# Substitutions in a minibinder against a TerB family protein

The target was a TerB family tellurite resistance protein from Bradymonadaceae.

Target sequence: MSIITALSNLFSGRSFSKISAEQEKAMIDALTYAMAVDREIAGDEQKELTSSLRHVKWEEEIPLESYVSESVARAKRISAQPGDAPDYLHQISERLGEDWLREETYYLAARIAASDRDIVSAEQLLLSNMVQAFELDNDTQARIADQLMRETDF

Starting binder sequence: QEEELRRLLRRRRWERKRRKLEEELQRLDAEDGGGGDERREEYKRRIRVLLFIFNRILANLDREEEEARQ

The two are predicted to dock like this:
């Protein structure tokens, strides 16, 4: 499943139509960071990401494209200073605010890690930091892993 | 006592899931005798992420048990 399809599915559901603008920003920040770990995001890739997010309801003064660009820049800075990642993800977790949204965000990050190359140590560290910052217990992680496996057949 | 049994059963379930995933990956590696199938490679990548997740879960349990003994 492409990141475009995953985001569209997330934001087209009834429960997701009720998340706040700050929650949407937090999800974008988590996803751009998951995409940026251990690699550069080129300008064309950034435009493609912005296009994939057009299905997101966006009611802010700044354009979605501008927010995504700023989010990518933050993600690159944090990737260059990995000791800052736990605090960055902790702030994201607080802005997500709800456990179901933290769980969905972790699931999407795991899908990104599985999507286009073998998982590397930077992505492993990202997922480990996310589990800790989002306070996901072992049962929740196992349930999300089961979900990822079931969707592999499509 | 009852809670301790539930923890043991969950650990065994997660160990079984890890073992199944390891066996599946080994099977796919053995069958990959020179053909590059992108669907097969994508499936193997997902299995590796799943193995990472279950290895972390089980490592967390090991760490918690060790800390409780100290």
């Amino acid at each position: 499943m492409s990141i475009i399809t995953a985001l569209s599915n997330l934001f087209s559901g009834r429960s997701f139509s009720k998340i706040s603008a700050e929650q949407e920003k937090a999800m974008i920040d988590a996803l751009t960071y998951a995409m940026a770990v251990d690699r550069e995001i080129a300008g064309d890739e950034q435009k493609e990401l912005t296009s994939s997010l057009r299905h997101v309801k966006w009611e802010e003064e700044i354009p979605l494209e501008s927010y995504v660009s700023e989010s990518v820049a933050r993600a690159k800075r944090i990737s260059a200073q990995p000791g800052d990642a736990p605090d960055y993800l902790h702030q994201i977790s607080e802005r997500l605010g709800e456990d179901w949204l933290r769980e969905e965000t972790y699931y999407l990050a795991a899908r990104i890690a599985a999507s286009d190359r073998d998982i590397v140590s930077a992505e492993q560290l990202l997922l480990s930091n996310m589990v800790q910052a989002f306070e996901l217990d072992n049962d929740t992680q196992a349930r999300i892993a089961d979900q990822l496996m079931r969707e592999t057949d499509f | 006592q009852e809670e301790e049994l539930r923890r043991l059963l969950r650990r065994r379930r997660w160990e079984r899931k890890r073992r199944k995933l390891e066996e599946e990956l080994q099977r796919l590696d053995a069958e990959d005798g020179g053909g590059g199938d992108e669907r097969r490679e994508e499936y193997k990548r997902r299995i590796r992420v799943l193995l990472f997740i279950f290895n972390r879960i089980l490592a967390n349990l090991d760490r918690e048990e060790e800390e409780a003994r100290q």

All structures and binding effects described here, however plausible, were computed rather than measured.

## F52→K

Predicted affinity fell sharply after F52→K in the binder's second helix. The phenylalanine had rested against target I119, Q124 and L127, whereas the mutant could not be placed reliably. A charged lysine probably suited this largely nonpolar patch poorly. The starting design remained the baseline, the best design so far.

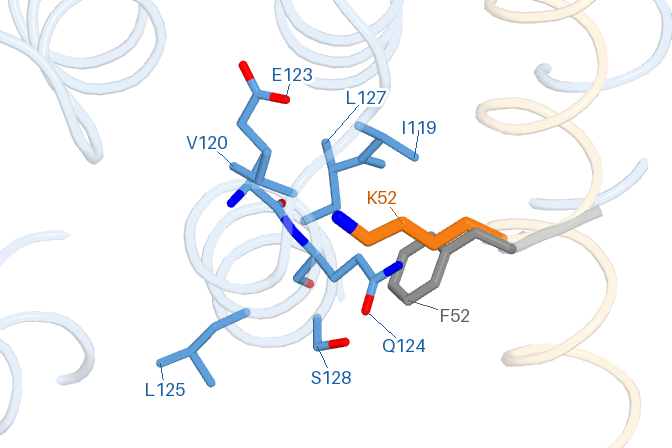
F52→K is overlaid on the earlier pose near target I119, Q124 and L127, with the old side chain gray, the new one orange and target residues blue. These views use one predicted model apiece and draw its polar contacts as dashes; the discussion ignores those that don't recur across predictions.

## K17→M

The K17→M substitution in helix 1 compromised predicted affinity and was dropped. Methionine reached target M149 but gave up lysine's salt bridge to D146, suggesting that the charge pair was worth more than the nonpolar contact.

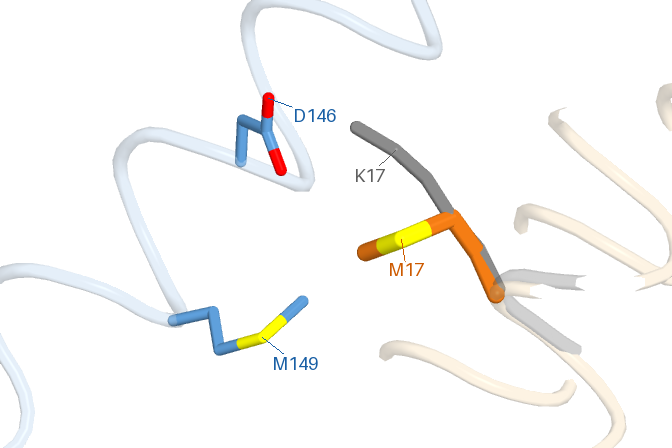
K17→M is shown with target D146 and M149.

## R13→Y

In the R13→Y mutant, the modelled hold on the target was weaker, and arginine was retained. Both side chains, on helix 1, only grazed target D146. Losing a positive charge near that aspartate may have mattered.

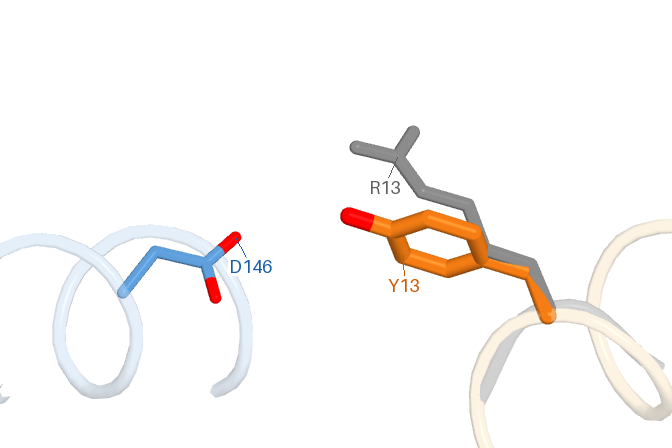
R13→Y is shown with target D146.

## W14→S

The W14→S mutant was predicted to bind worse and was discarded. From helix 1, tryptophan had covered target N138, D139 and A142, a surface presumably beyond the reach of serine, which made no lasting contact. Binder I53 also lost contact with target Q141.

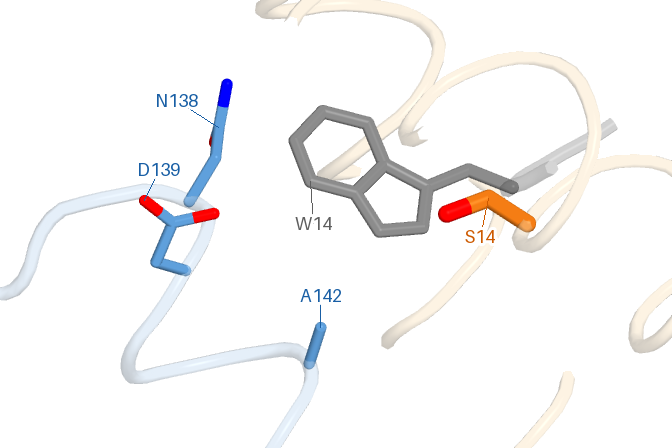
W14→S is shown with target N138, D139 and A142.

## L61→N

Computed affinity improved after L61→N, and this mutant became the baseline. Both residues, late in helix 2, merely brushed target N138, and binder I53 drew away from target Q141 and A145. These contacts did not explain the gain.

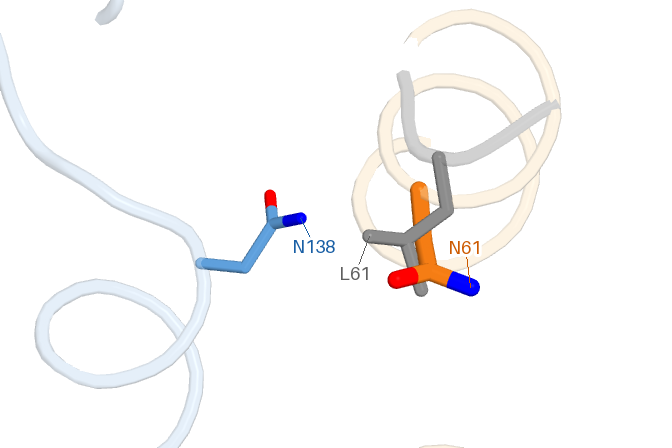
L61→N is shown with target N138.

## R46→H and I57→N

Together, R46→H and I57→N in helix 2 severely compromised predicted affinity and were rejected. Arginine had touched target T152 and hydrogen-bonded to the E151 backbone, while isoleucine had lain against N138, Q141 and A142. The mutant had no dependable binding geometry, and either substitution could have been responsible.

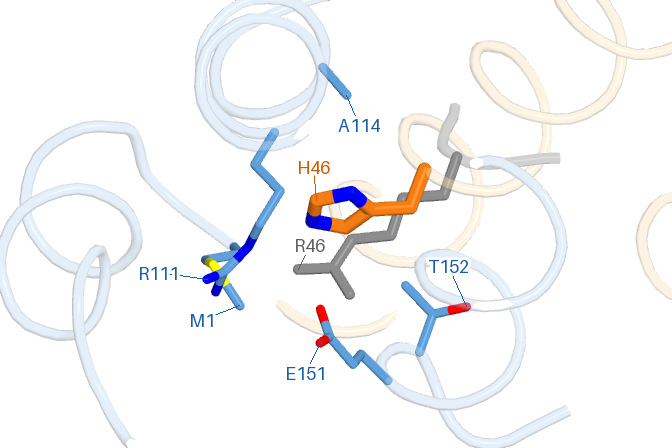
R46→H is shown with target R111, A114, E151 and T152.

## W14→M

With W14→M, the modelled hold was much weaker, so tryptophan stayed. Of its partners on the target, methionine kept only A142. Binder N61 gained a hydrogen bond to target N138, but binder R46 and F54 lost contacts with E151 and M149, respectively. As with serine, the loss of the broad ring was probably costly.

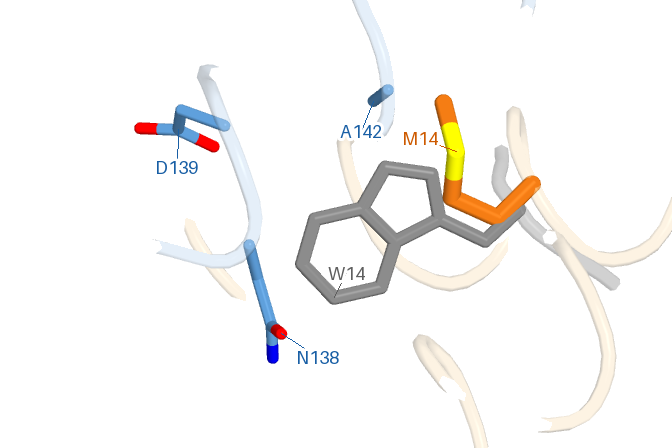
W14→M is shown with target N138, D139 and A142.

## R11→E

The R11→E mutant was expected to bind worse and was set aside. Neither residue at this helix 1 position touched the target steadily, and binder I53 even regained target A145. Direct contacts did not account for the loss, although the added negative charge may have been unfavorable near an acidic surface.

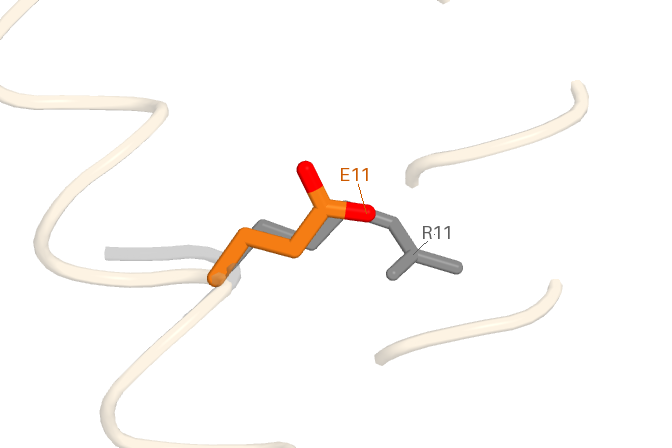
R11→E is shown with no target residue close enough to draw.

## R10→K

Predicted affinity was essentially unchanged after R10→K in helix 1, and the baseline stood. Lysine preserved the salt bridge to target D139, suggesting that either positive side chain could serve.

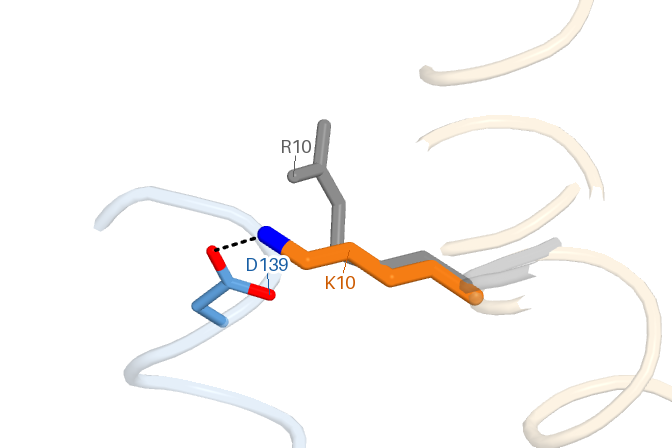
R10→K is shown with target D139.

## Y43→K

The Y43→K substitution in helix 2 boosted predicted affinity and joined L61→N in the baseline. Tyrosine had touched target T152 and F154, and lysine kept only T152. Binder L21 and E24 now met F154, although binder F52 lost target I119. Removing the ring may have let the target's terminal phenylalanine settle against helix 1.

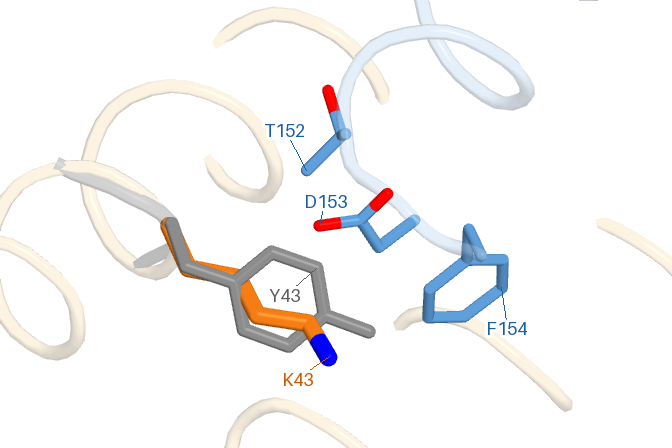
Y43→K is shown with target T152, D153 and F154.

## L21→E and I53→V

In the mutant combining L21→E and I53→V, the computed hold was far weaker, and neither was kept. On helix 1, leucine had contacted target M149 and F154, but glutamate scarcely reached M149. On helix 2, valine sat more closely against target Q141 and A145 than isoleucine had, and several neighboring contacts shifted. A charge beside nonpolar residues was a plausible cause, but the substitutions were not tested separately.

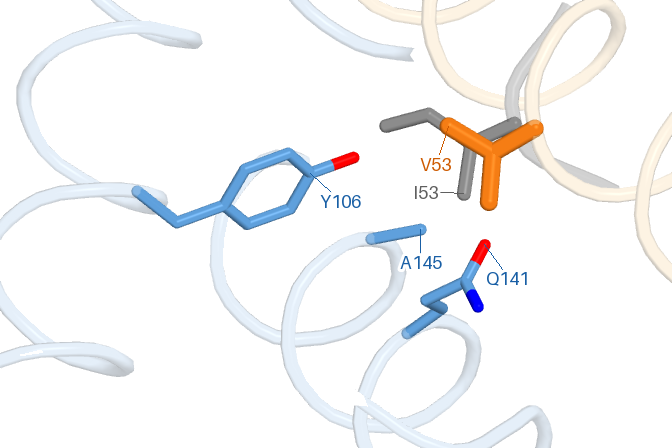
I53→V is shown with target Y106, Q141 and A145.

## E42→W

The E42→W mutant was predicted to bind about equally and was not adopted. Glutamate, on helix 2, had only skimmed target M1. Tryptophan lay against M1 and T152, and binder R46 gained polar bonds to target E151 and T152, yet the extra contacts brought no evident benefit.

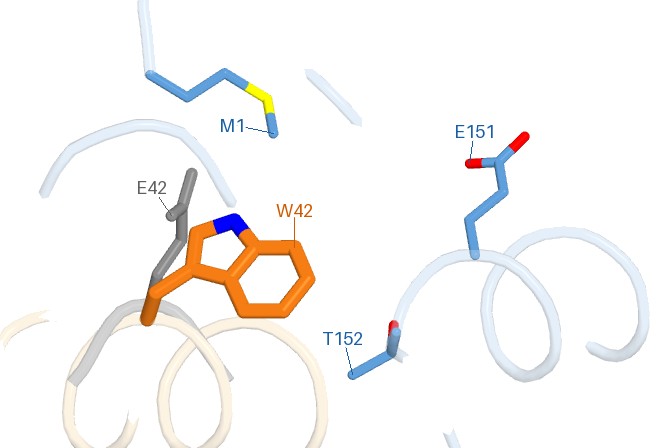
E42→W is shown with target M1, E151 and T152.

## R10→N and F54→M

Modelled affinity was reduced after R10→N with F54→M, and both were dropped. Asparagine lost the salt bridge to target D139. On helix 2, phenylalanine had covered target A145 and M149, whereas methionine hardly met A145. Either loss could have explained the result.

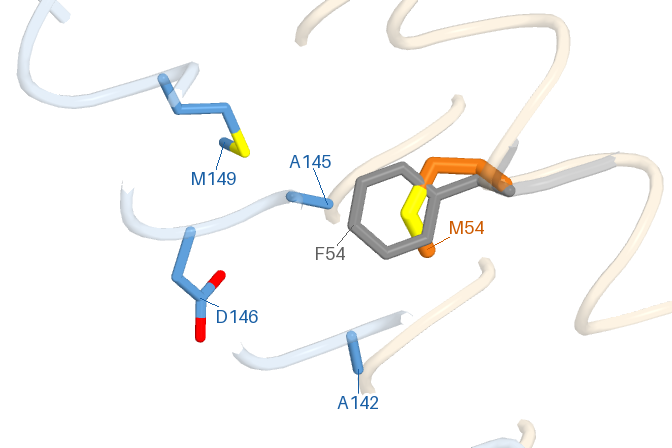
F54→M is shown with target A145 and M149.

## R46→K

The R46→K substitution spared predicted affinity but did not displace the baseline. Lysine kept target T152 while losing A114 and the hydrogen bond to the E151 backbone. It also no longer lay close to the like-charged target R111, which may have offset those losses.

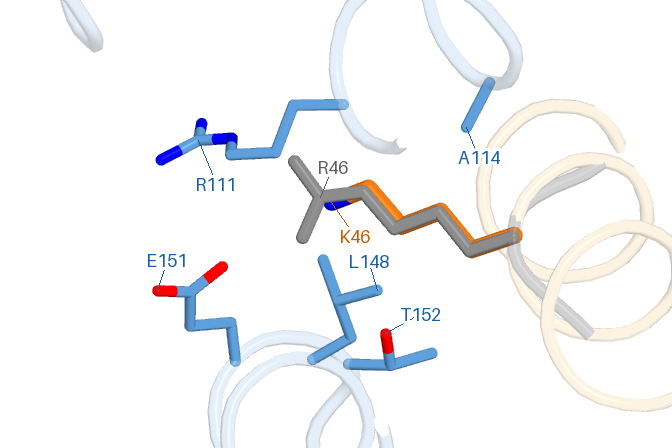
R46→K is shown with target R111, A114, E151 and T152.

## L21→V and N60→Q

With L21→V and N60→Q together, the expected hold was about the same, and neither was carried forward. Valine maintained the nonpolar contacts with target M149 and F154. Glutamine, on helix 2, lost asparagine's hydrogen bond to target N138, but the backbone of binder I57 formed one, perhaps compensating.

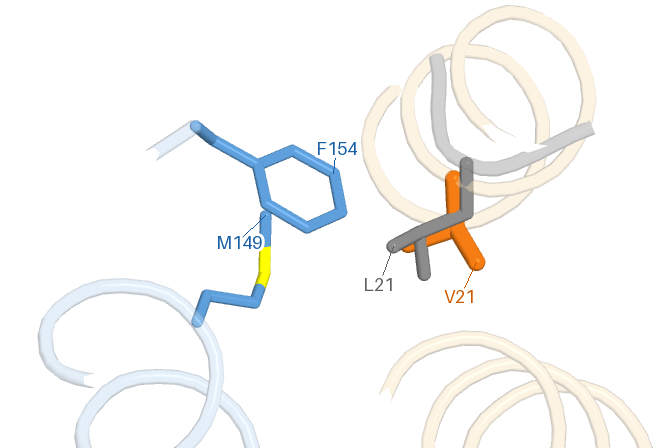
L21→V is shown with target M149 and F154.

## E42→A

The E42→A mutant bound about equally in the prediction, leaving the baseline in place. Alanine gave up the marginal contact with target M1. Since tryptophan had also been neutral, this position probably contributed little.

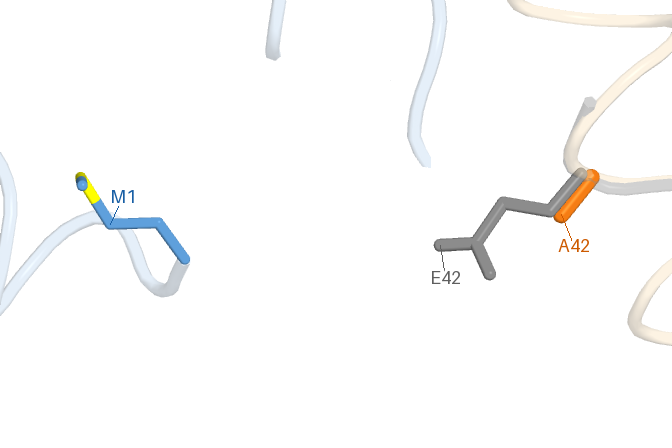
E42→A is shown with target M1.

## I57→L

Computed affinity stayed about level after I57→L, which was not adopted at this step. Leucine, similar in size and equally nonpolar, met the same target residues, N138, Q141 and A142. Binder E64 gained a hydrogen bond to N138, while binder W14 lost contact with it.

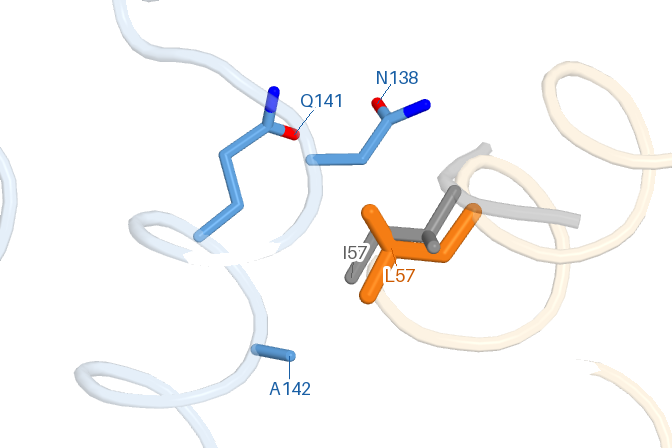
I57→L is shown with target N138, Q141 and A142.

## R46→M and I57→L

Combining R46→M with I57→L boosted predicted affinity, and both entered the baseline. Leucine behaved much as it had alone, when it was neutral, so methionine was the likely source of the gain. It gave up the hydrogen bond to target E151 but nestled against R111, A114, L148 and T152. An uncharged, flexible chain probably filled this site without repelling R111, whereas lysine had kept the charge and reached only T152.

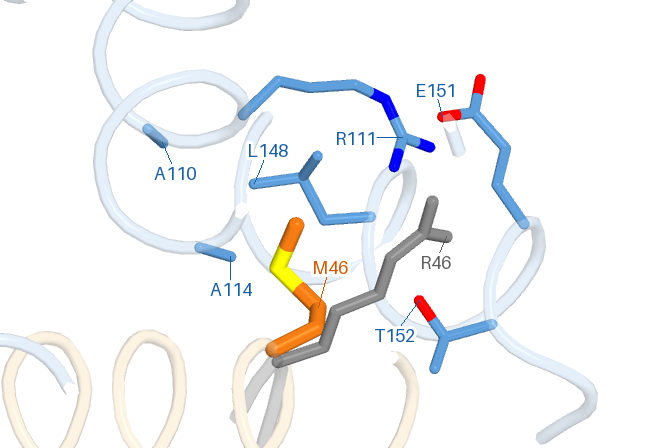
R46→M is shown with target R111, A114, L148 and T152.

## L21→I

In the L21→I mutant, the modelled hold was essentially unchanged, and leucine stayed. Isoleucine, like valine, preserved the contacts with target M149 and F154. Binder K43 gained a hydrogen bond to the target D153 backbone and binder L50 reached F154, without a clear advantage.

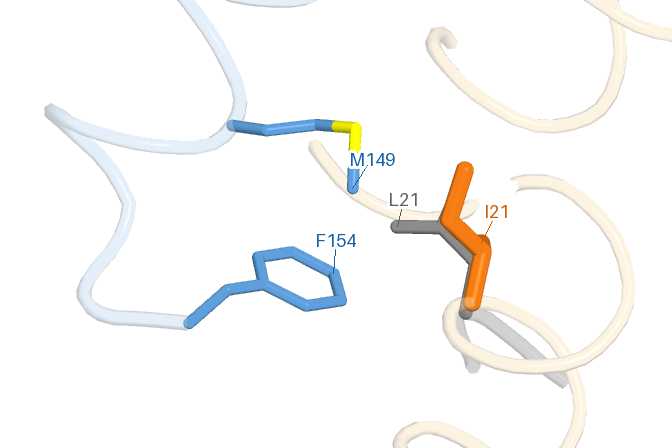
L21→I is shown with target M149 and F154.

## The final design

The best design carried Y43→K, R46→M, I57→L and L61→N. It was predicted to bind far better than the starting design, with a confidently modelled interface.

Final binder sequence: QEEELRRLLRRRRWERKRRKLEEELQRLDAEDGGGGDERREEKKRMIRVLLFIFNRLLANNDREEEEARQ

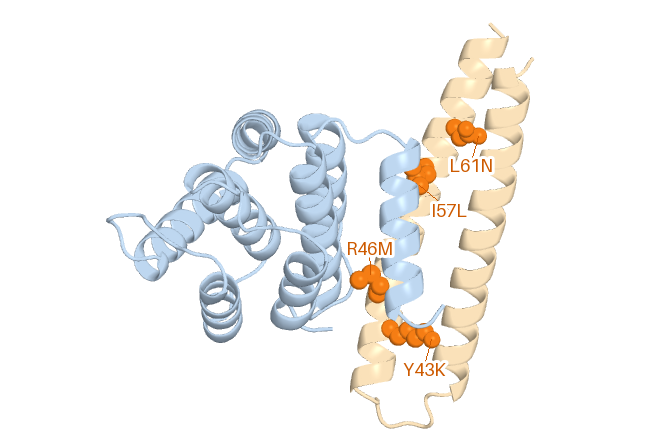
The final complex is shown with the target pale blue, the binder pale orange and the substituted side chains as orange spheres.

## What the predictions favored

The predictions favored a largely nonpolar face on binder helix 2: F52 against target Q124 and L127, methionine at 46 between R111 and L148, and leucine or isoleucine at 57 beside A142. Binder F54 covered target A145 and M149, although it was changed only in a double mutant. Binder V49 and L50, and the salt bridge from binder R48 to target D118, also formed part of the interface but were never varied.

On helix 1, the models favored tryptophan at 14, an aliphatic residue at 21 facing target M149 and F154, and positive charges at 10 and 17 opposite target D139 and D146. At the margins, lysine was preferred to tyrosine at 43 and asparagine to leucine at 61, while position 42 tolerated both large and small side chains.

The predictions disfavored a charge at 52 and probably at 21, smaller side chains at 14, and the replacements tried for the basic residues at 11, 13 and 17. Extra contacts alone did not reliably improve predicted binding.